# Reading a nanobody interface with NTF2-related export protein

The target is NTF2-related export protein from Neoptera, possibly a single domain of it: MSFYQMMRTQIDTACTTAEAFTKLYYESVDKKRHQMARLYMDNGLLVWNGNGANGKDDIQKFFQELPRTEHTLTTLDAQPIVDDAVATQLTFLIQVSGTVRLSGAPMKPFQQTFMITAQGDKWKIVSDCFRLQDGLF

The starting binder is a 117-residue nanobody: QVQLVESGGGLVQSGDSLRLSCTASGRLSDLYFVGWYRQAPGKRRELVADINYDGEAYYADSVKGRFTISRDNTKDTVYLQMNSLKPEDTAVYYCNALSLSLLEEYWGKGTQVTVSS

Here is the predicted structure of the unmutated complex.
């Protein structure tokens, strides 16, 4: 298999995986928050609108304290990441934009970036960065 | 499509134990989360416990320490061991599963658990 054919296969896999994973992610955070920590690596990192949580216990506590959310996705982009130091571990960068309504608040635009890594045929979050896009910053 | 079949419900007395089984028609390892919800008369359906493909379990506070969820991929079955049962555990218990590849949520038909004083 040529380098080009391998990269094209990984790009196709990244797109399909990102669609499935983000559906799981936003269903979980909106409706099944008890599942959230188990979507992350043991040492996973979450930065939510400037608020950091490192590791499953801190991440679960963060989501338990977060107001109820309703997310609507607008854009989804995905690409494979090739790291020479970890060449055997398939890793994807996923970028999402959309709107979110926190309980009792108006809808706000957001952007979110995931780095997810394969564990067999399943995926876990290595890093997760969420930002509300409130206009003027 | 995945079918979920519950078994093991019944009538027991307070303090008794009961084991529920949920067997999936497909491979259990293809399901991201599998677990149990319950609904008592006049109440909303509530989470009891679930377990992911990795074997990581979560328990509702009301059952923590009394119930244990486990999985057997060779039998495509998830078990809920319910110890020290109380009358407030009386409910219909539903198996629930989430498939990543289709992002489809599946429910069993439910099994009645009744705990008398």
């Amino acid at each position: 298999m040529s380098f080009y054919q391998m990269m094209r296969t990984q790009i196709d896999t990244a797109c399909t995986t990102a669609e499935a994973f983000t559906k799981l992610y936003y269903e979980s955070v909106d409706k099944k928050r008890h599942q959230m920590a188990r979507l992350y690596m043991d040492n996973g990192l979450l930065v939510w609108n400037g608020n950091g949580a490192n590791g499953k216990d801190d991440i679960q506590k963060f989501f338990q304290e977060l107001p109820r959310t309703e997310h609507t996705l607008t854009t989804l982009d995905a690409q494979p990441i090739v790291d020479d130091a970890v060449a055997t571990q398939l890793t994807f960068l996923i970028q999402v934009s959309g709107t979110v309504r926190l309980s009792g608040a108006p809808m706000k635009p957001f952007q979110q970036t995931f780095m997810i890594t394969a564990q067999g045929d399943k995926w876990k979050i290595v890093s997760d960065c969420f930002r509300l896009q409130d206009g003027l910053f | 499509q995945v079918q979920l079949v519950e078994s093991g419900g019944g009538l027991v007395q307070s303090g008794d134990s009961l084991r529920l089984s949920c067997t999936a028609s497909g491979r259990l390892s293809d399901l991201y989360f599998v677990g149990w919800y319950r609904q008592a008369p006049g109440k909303r359906r509530e989470l009891v416990a679930d377990i992911n493909y990795d074997g990581e379990a979560y328990y509702a506070d009301s059952v923590k320490g009394r119930f244990t969820i486990s999985r057997d991929n060779t039998k495509d079955t998830v078990y809920l061991q319910m110890n020290s049962l109380k009358p407030e555990d009386t409910a219909v218990y539903y198996c629930n599963a989430l498939s990543l590849s289709l992002l489809e949520e599946y429910w069993g038909k439910g099994t009645q658990v009744t705990v008398s004083s």

The site spans target helices, including A20, F21, K23, L24, H34, Q35, R38 and L39, a loop residue, K32, and the strand residues K122, W123 and K124. Numbering is sequential along each chain and follows no antibody scheme.

All structures and outcomes here are computed, and none has been confirmed by experiment. Each step mutates the binder and compares it with the baseline, the best design so far.

## 1. F33S

Problem: What does F33S, in CDR1, do to the starting design?

Solution: The modelled interaction gets much weaker, so the baseline stays. F33 rests against the target's L24, Q35, R38 and L39, whereas serine only grazes Q35 and R38. Binder residues S29 and D50 also lose hydrogen bonds. Modest new packing elsewhere apparently cannot replace the ring.

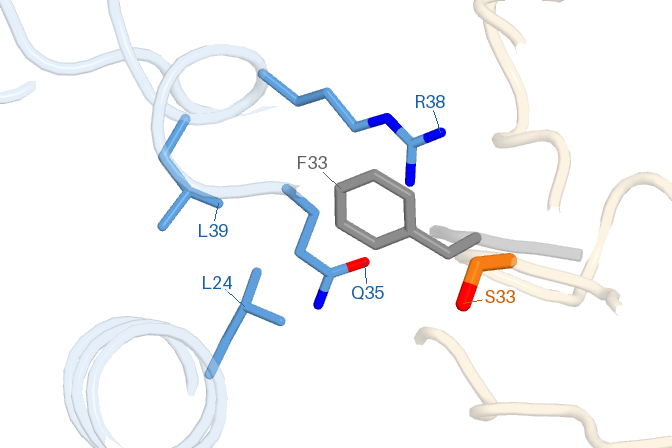
F33S beside target L24, Q35, R38 and L39, with the old side chain gray, the new one orange and target residues blue. Each close-up shows one of several predicted models, with close polar atoms joined by dashes; the text counts only contacts that most of the models share.

## 2. D30Q

Problem: Does neutralizing a CDR1 acid with D30Q help or hurt?

Solution: The variant is expected to be a weaker binder and is dropped. D30 lies near the target's D121, a like charge, while glutamine makes little contact with D121 or K122. Removing a repulsion would normally help, so the contacts leave this result unexplained.

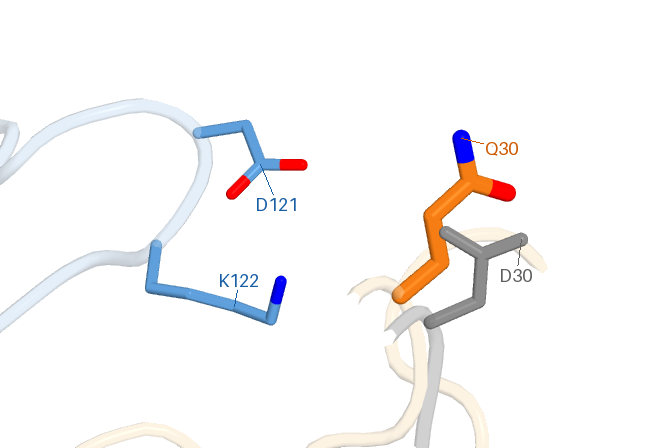
D30Q near target D121 and K122.

## 3. F33Y

Problem: How does F33Y, which adds one hydroxyl to the ring, fare?

Solution: It is computed to be strongly unfavorable, and F33 stays. The nanobody shifts, and tyrosine keeps only R38 of the four target contacts. Binder Y32 leaves L24 and L39, although binder L100 reaches K122 and W123. The spot probably has no room for the polar tip.

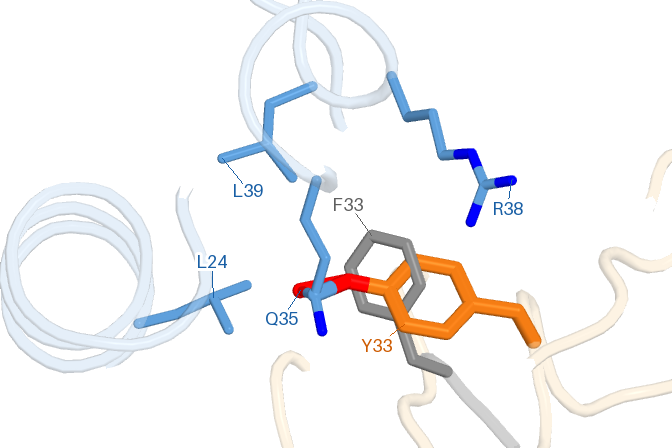
F33Y with target L24, Q35, R38 and L39.

## 4. F33V

Problem: What happens with the small, branched hydrophobe of F33V?

Solution: The modelled interaction gets far weaker, leaving the baseline unchanged. No reliable binding arrangement emerges, so valine's contacts cannot be read. It is plausibly too short to span the target's L24, Q35, R38 and L39 as phenylalanine does.

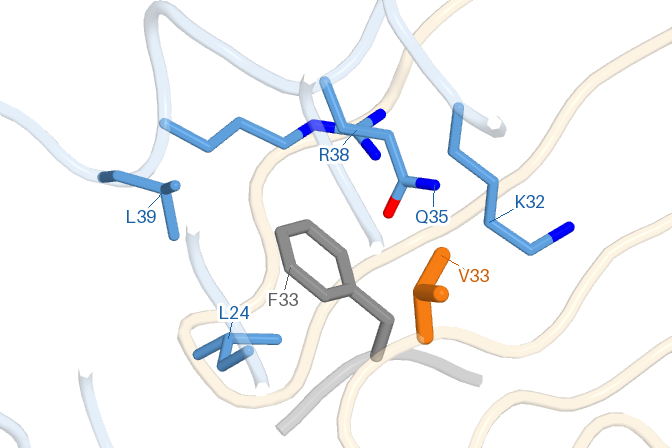
F33V with target L24, K32, Q35, R38 and L39.

## 5. L100F

Problem: What follows from placing a ring in CDR3 with L100F?

Solution: This design is expected to be a stronger binder and becomes the baseline. Leucine packs only against the target's A20. Phenylalanine adds F21, L24, K122 and W123, and binder L103 now meets A20 too. The larger ring seems to fill a mostly nonpolar space between helix and strand.

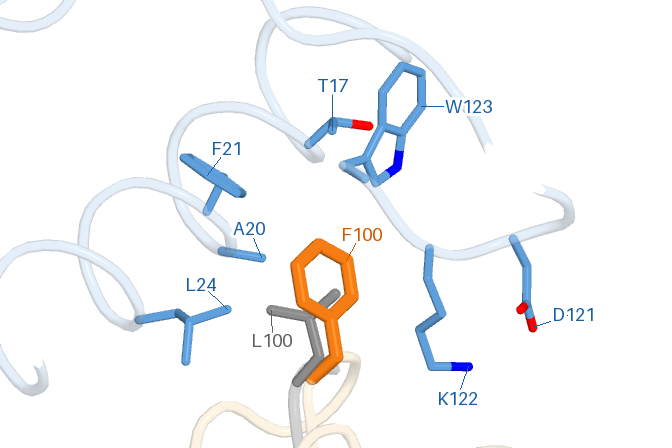
L100F among target A20, F21, L24, K122 and W123.

## 6. D50N

Problem: With F100 in place, how does D50N in CDR2 compare?

Solution: It is computed to be highly unfavorable, so D50 stays. The aspartate hydrogen-bonds to the target's H34 and Q35, and holds R38 through both a salt bridge and a backbone hydrogen bond. The asparagine variant cannot be placed with confidence. Since the two side chains are similar in size, the lost charge is the likely cause.

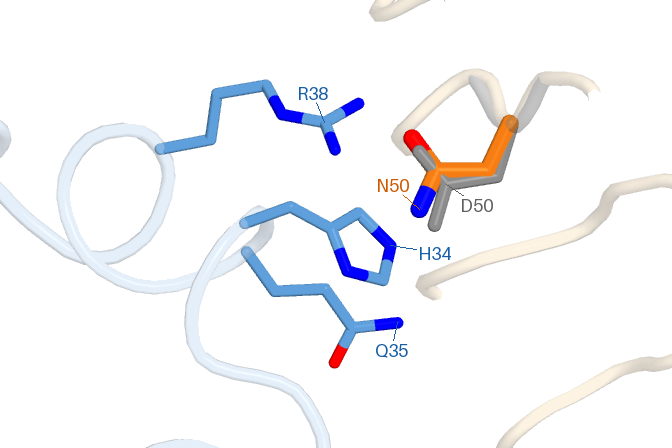
D50N, laid onto the earlier design's pose, beside target H34, Q35 and R38.

## 7. Y58F+L103V

Problem: What is the combined effect of Y58F in CDR2 and L103V in CDR3?

Solution: The modelled interaction gets stronger, and both mutations join the baseline. Position 58 lies against the target's H34 with or without its hydroxyl. L103 packs against A20 and K23, while valine merely brushes K23. These contacts offer no clear reason for the gain, and neither mutation can be credited alone.

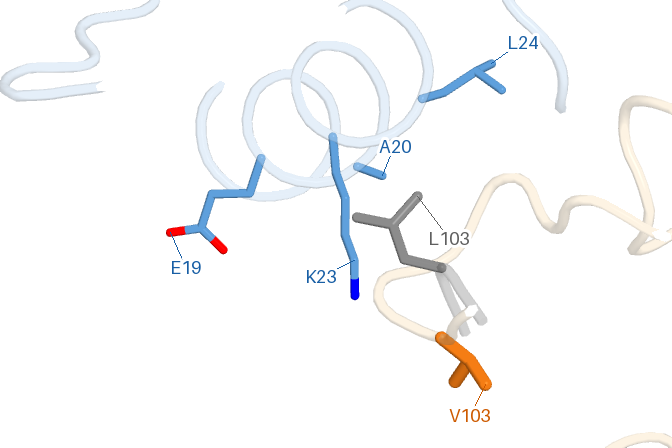
L103V near target E19, A20, K23 and L24.

## 8. F33Y

Problem: How does F33Y behave now that the baseline carries F58, F100 and V103?

Solution: The variant is expected to be a much weaker binder and is set aside. The packing of F33 on target L24, Q35, R38 and L39 gives way to an uncertain placement of the nanobody. The added hydroxyl appears to fit poorly in both backgrounds.

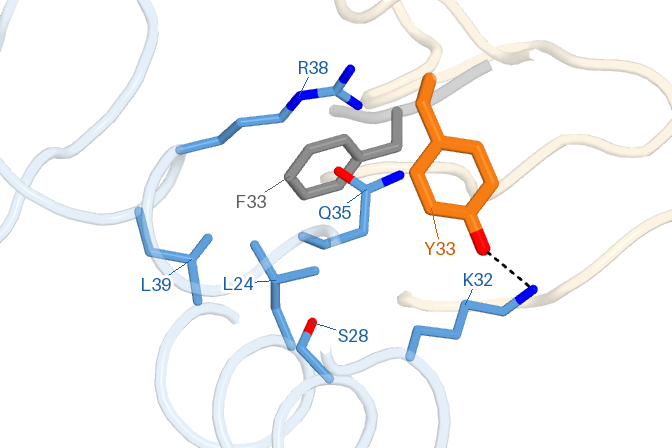
F33Y with target L24, S28, K32, Q35, R38 and L39.

## 9. Y32E

Problem: What comes of trading a CDR1 ring for an acid with Y32E?

Solution: The trade is computed to be unfavorable, and Y32 remains. Tyrosine lies against the target's L24, L39 and K122 and hydrogen-bonds to the W123 backbone. Glutamate keeps L24 and forms a salt bridge with K122, but gives up L39 and the hydrogen bond. Binder Y53 also loses Q119 and K124. An ion pair seems a poor substitute for the ring and its hydroxyl.

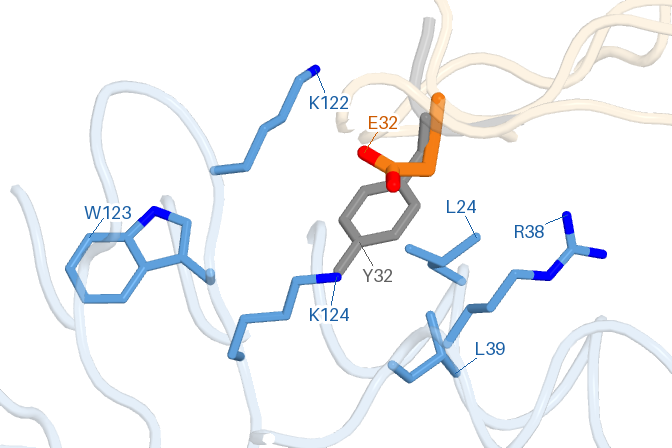
Y32E beside target L24, L39, K122 and W123.

## 10. L31F+Y32D

Problem: How does the neighboring CDR1 pair L31F+Y32D perform?

Solution: The modelled interaction gets far weaker, and neither mutation is kept. L31 has only marginal contact with the target's K122, while Y32 links L24, L39, K122 and W123. The double mutant has no dependable pose. Losing tyrosine is a plausible cause given step 9, but L31F may contribute.

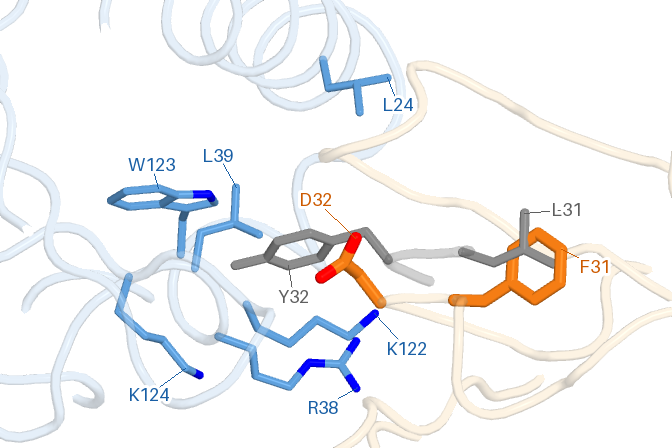
L31F+Y32D near target L24, L39, K122 and W123.

## 11. F33L

Problem: What does leucine, a large aliphatic side chain, do in F33L?

Solution: The result is expected to be a far weaker binder, so F33 is retained. The variant has no trustworthy placement on the target. Hydrophobicity alone appears insufficient against L24, Q35, R38 and L39, and the flat shape of the ring probably matters.

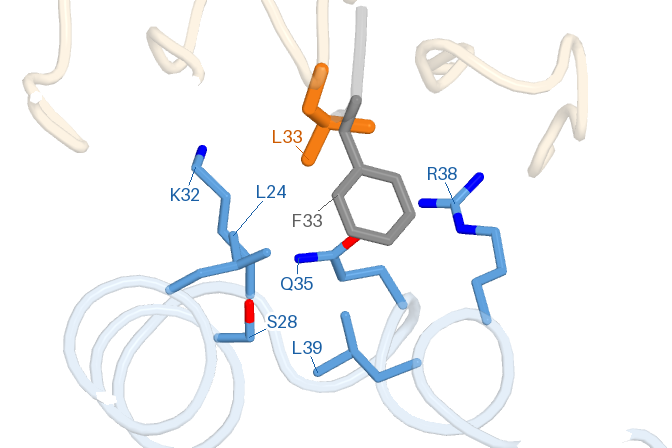
F33L with target L24, Q35, R38 and L39.

## 12. F100Y

Problem: What does a hydroxyl on the CDR3 ring, F100Y, change?

Solution: The modelled interaction stays about the same, and the baseline keeps F100. Both rings contact the target's A20, F21, K122 and W123. Tyrosine also touches L24 and hydrogen-bonds to W123. That bond may simply repay the cost of taking the hydroxyl out of water.

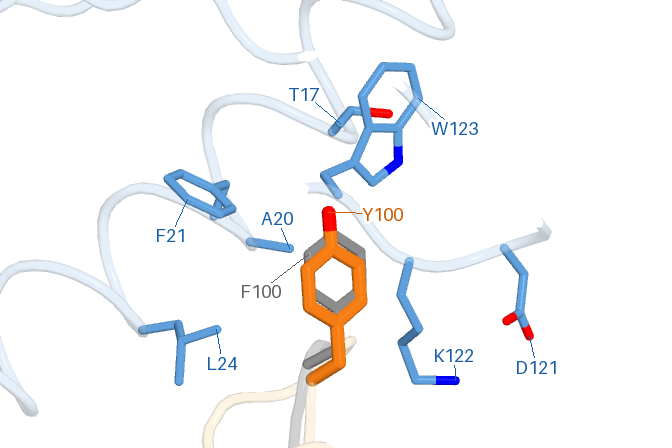
F100Y among target A20, F21, L24, K122 and W123.

## 13. F33E

Problem: How does a negative charge in CDR1 fare with F33E?

Solution: It is computed to be very unfavorable and is not carried forward. Glutamate could in principle pair with the target's R38, yet no convincing complex emerges. It presumably cannot stand in for phenylalanine against the nonpolar L24 and L39.

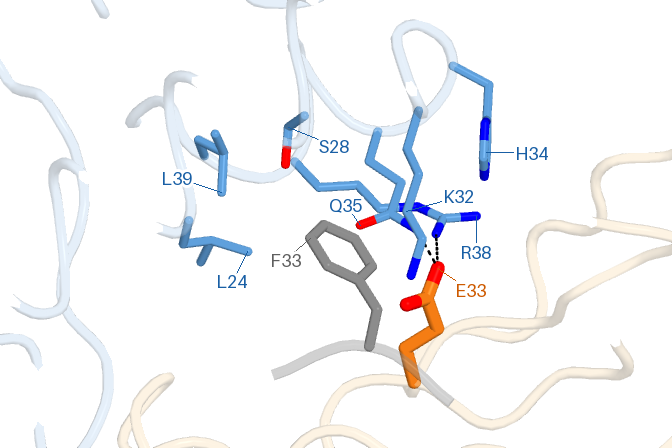
F33E with target L24, K32, Q35, R38 and L39.

## 14. F58Y+E105D

Problem: What if F58Y restores the CDR2 tyrosine while E105D shortens a CDR3 acid?

Solution: The pair is expected to give a weaker binder, so the baseline stands. Position 58 still rests on the target's H34, and either acid at 105 pairs with K32 while lying near E27. Binder Y53 loses a hydrogen bond to Q119. Such similar contacts explain little, and the two effects cannot be separated.

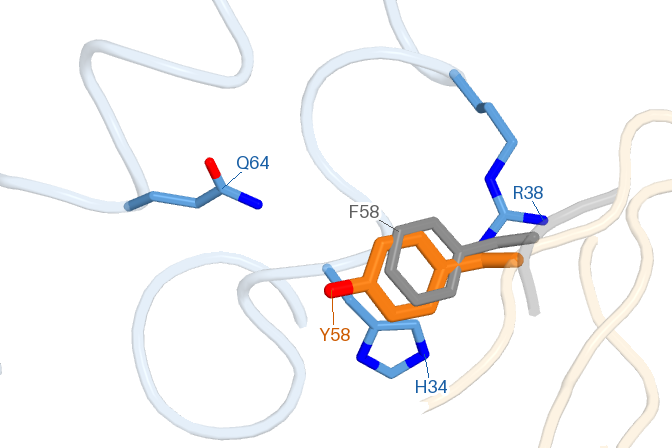
F58Y near target H34, R38 and Q64.

## 15. L98F

Problem: What does enlarging a CDR3 leucine with L98F bring?

Solution: The modelled interaction gets stronger, and F98 is kept. Leucine touches only the target's L24, while phenylalanine covers K23 as well. Elsewhere, binder D30 is no longer close to D121, Y32 loses K122, and Y53 loses its bond to Q119. Broader coverage of the helix is a likely reason for the gain.

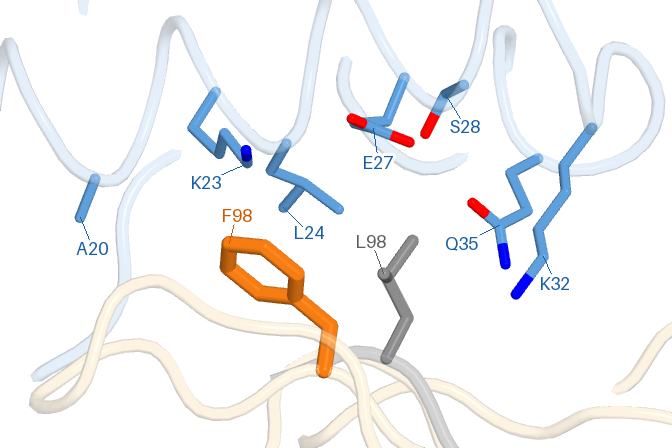
L98F beside target K23, L24 and E27.

## What this target wants

The best design carries Y58F+L98F+L100F+V103, the last arising from L103V, and is expected to be a much stronger binder than the start, with a confidently modelled interface.

Its sequence is: QVQLVESGGGLVQSGDSLRLSCTASGRLSDLYFVGWYRQAPGKRRELVADINYDGEAFYADSVKGRFTISRDNTKDTVYLQMNSLKPEDTAVYYCNAFSFSLVEEYWGKGTQVTVSS

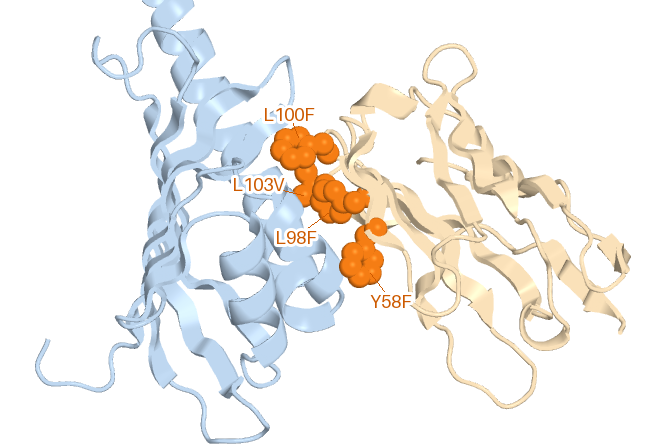
The whole final complex, with the target pale blue, the binder pale orange and the side chains that differ from the start as orange spheres.

The predictions favor aromatic side chains over the target's nonpolar surface. Binder position 33 needs phenylalanine against L24, Q35, R38 and L39. Position 32 favors tyrosine, which packs on L24 and L39 and bonds to the W123 backbone. In CDR3, phenylalanine is preferred to leucine at 98, over K23 and L24, and either phenylalanine or tyrosine suits 100, beside A20, F21 and W123. F58 and V103 are supported only as a pair.

Around these rings, binder acids meet the target's positive charges. The predictions favor aspartate at 50, facing R38. D54 pairs with K124, E56 with K56 and K124, and E105 with K32, though none of these three is tested alone.

The predictions argue against smaller, charged or hydroxyl-bearing replacements at 33, acids at 32, and swapping D30 or D50 for a neutral amide. A new salt bridge or hydrogen bond does not by itself promise a computed gain on this target.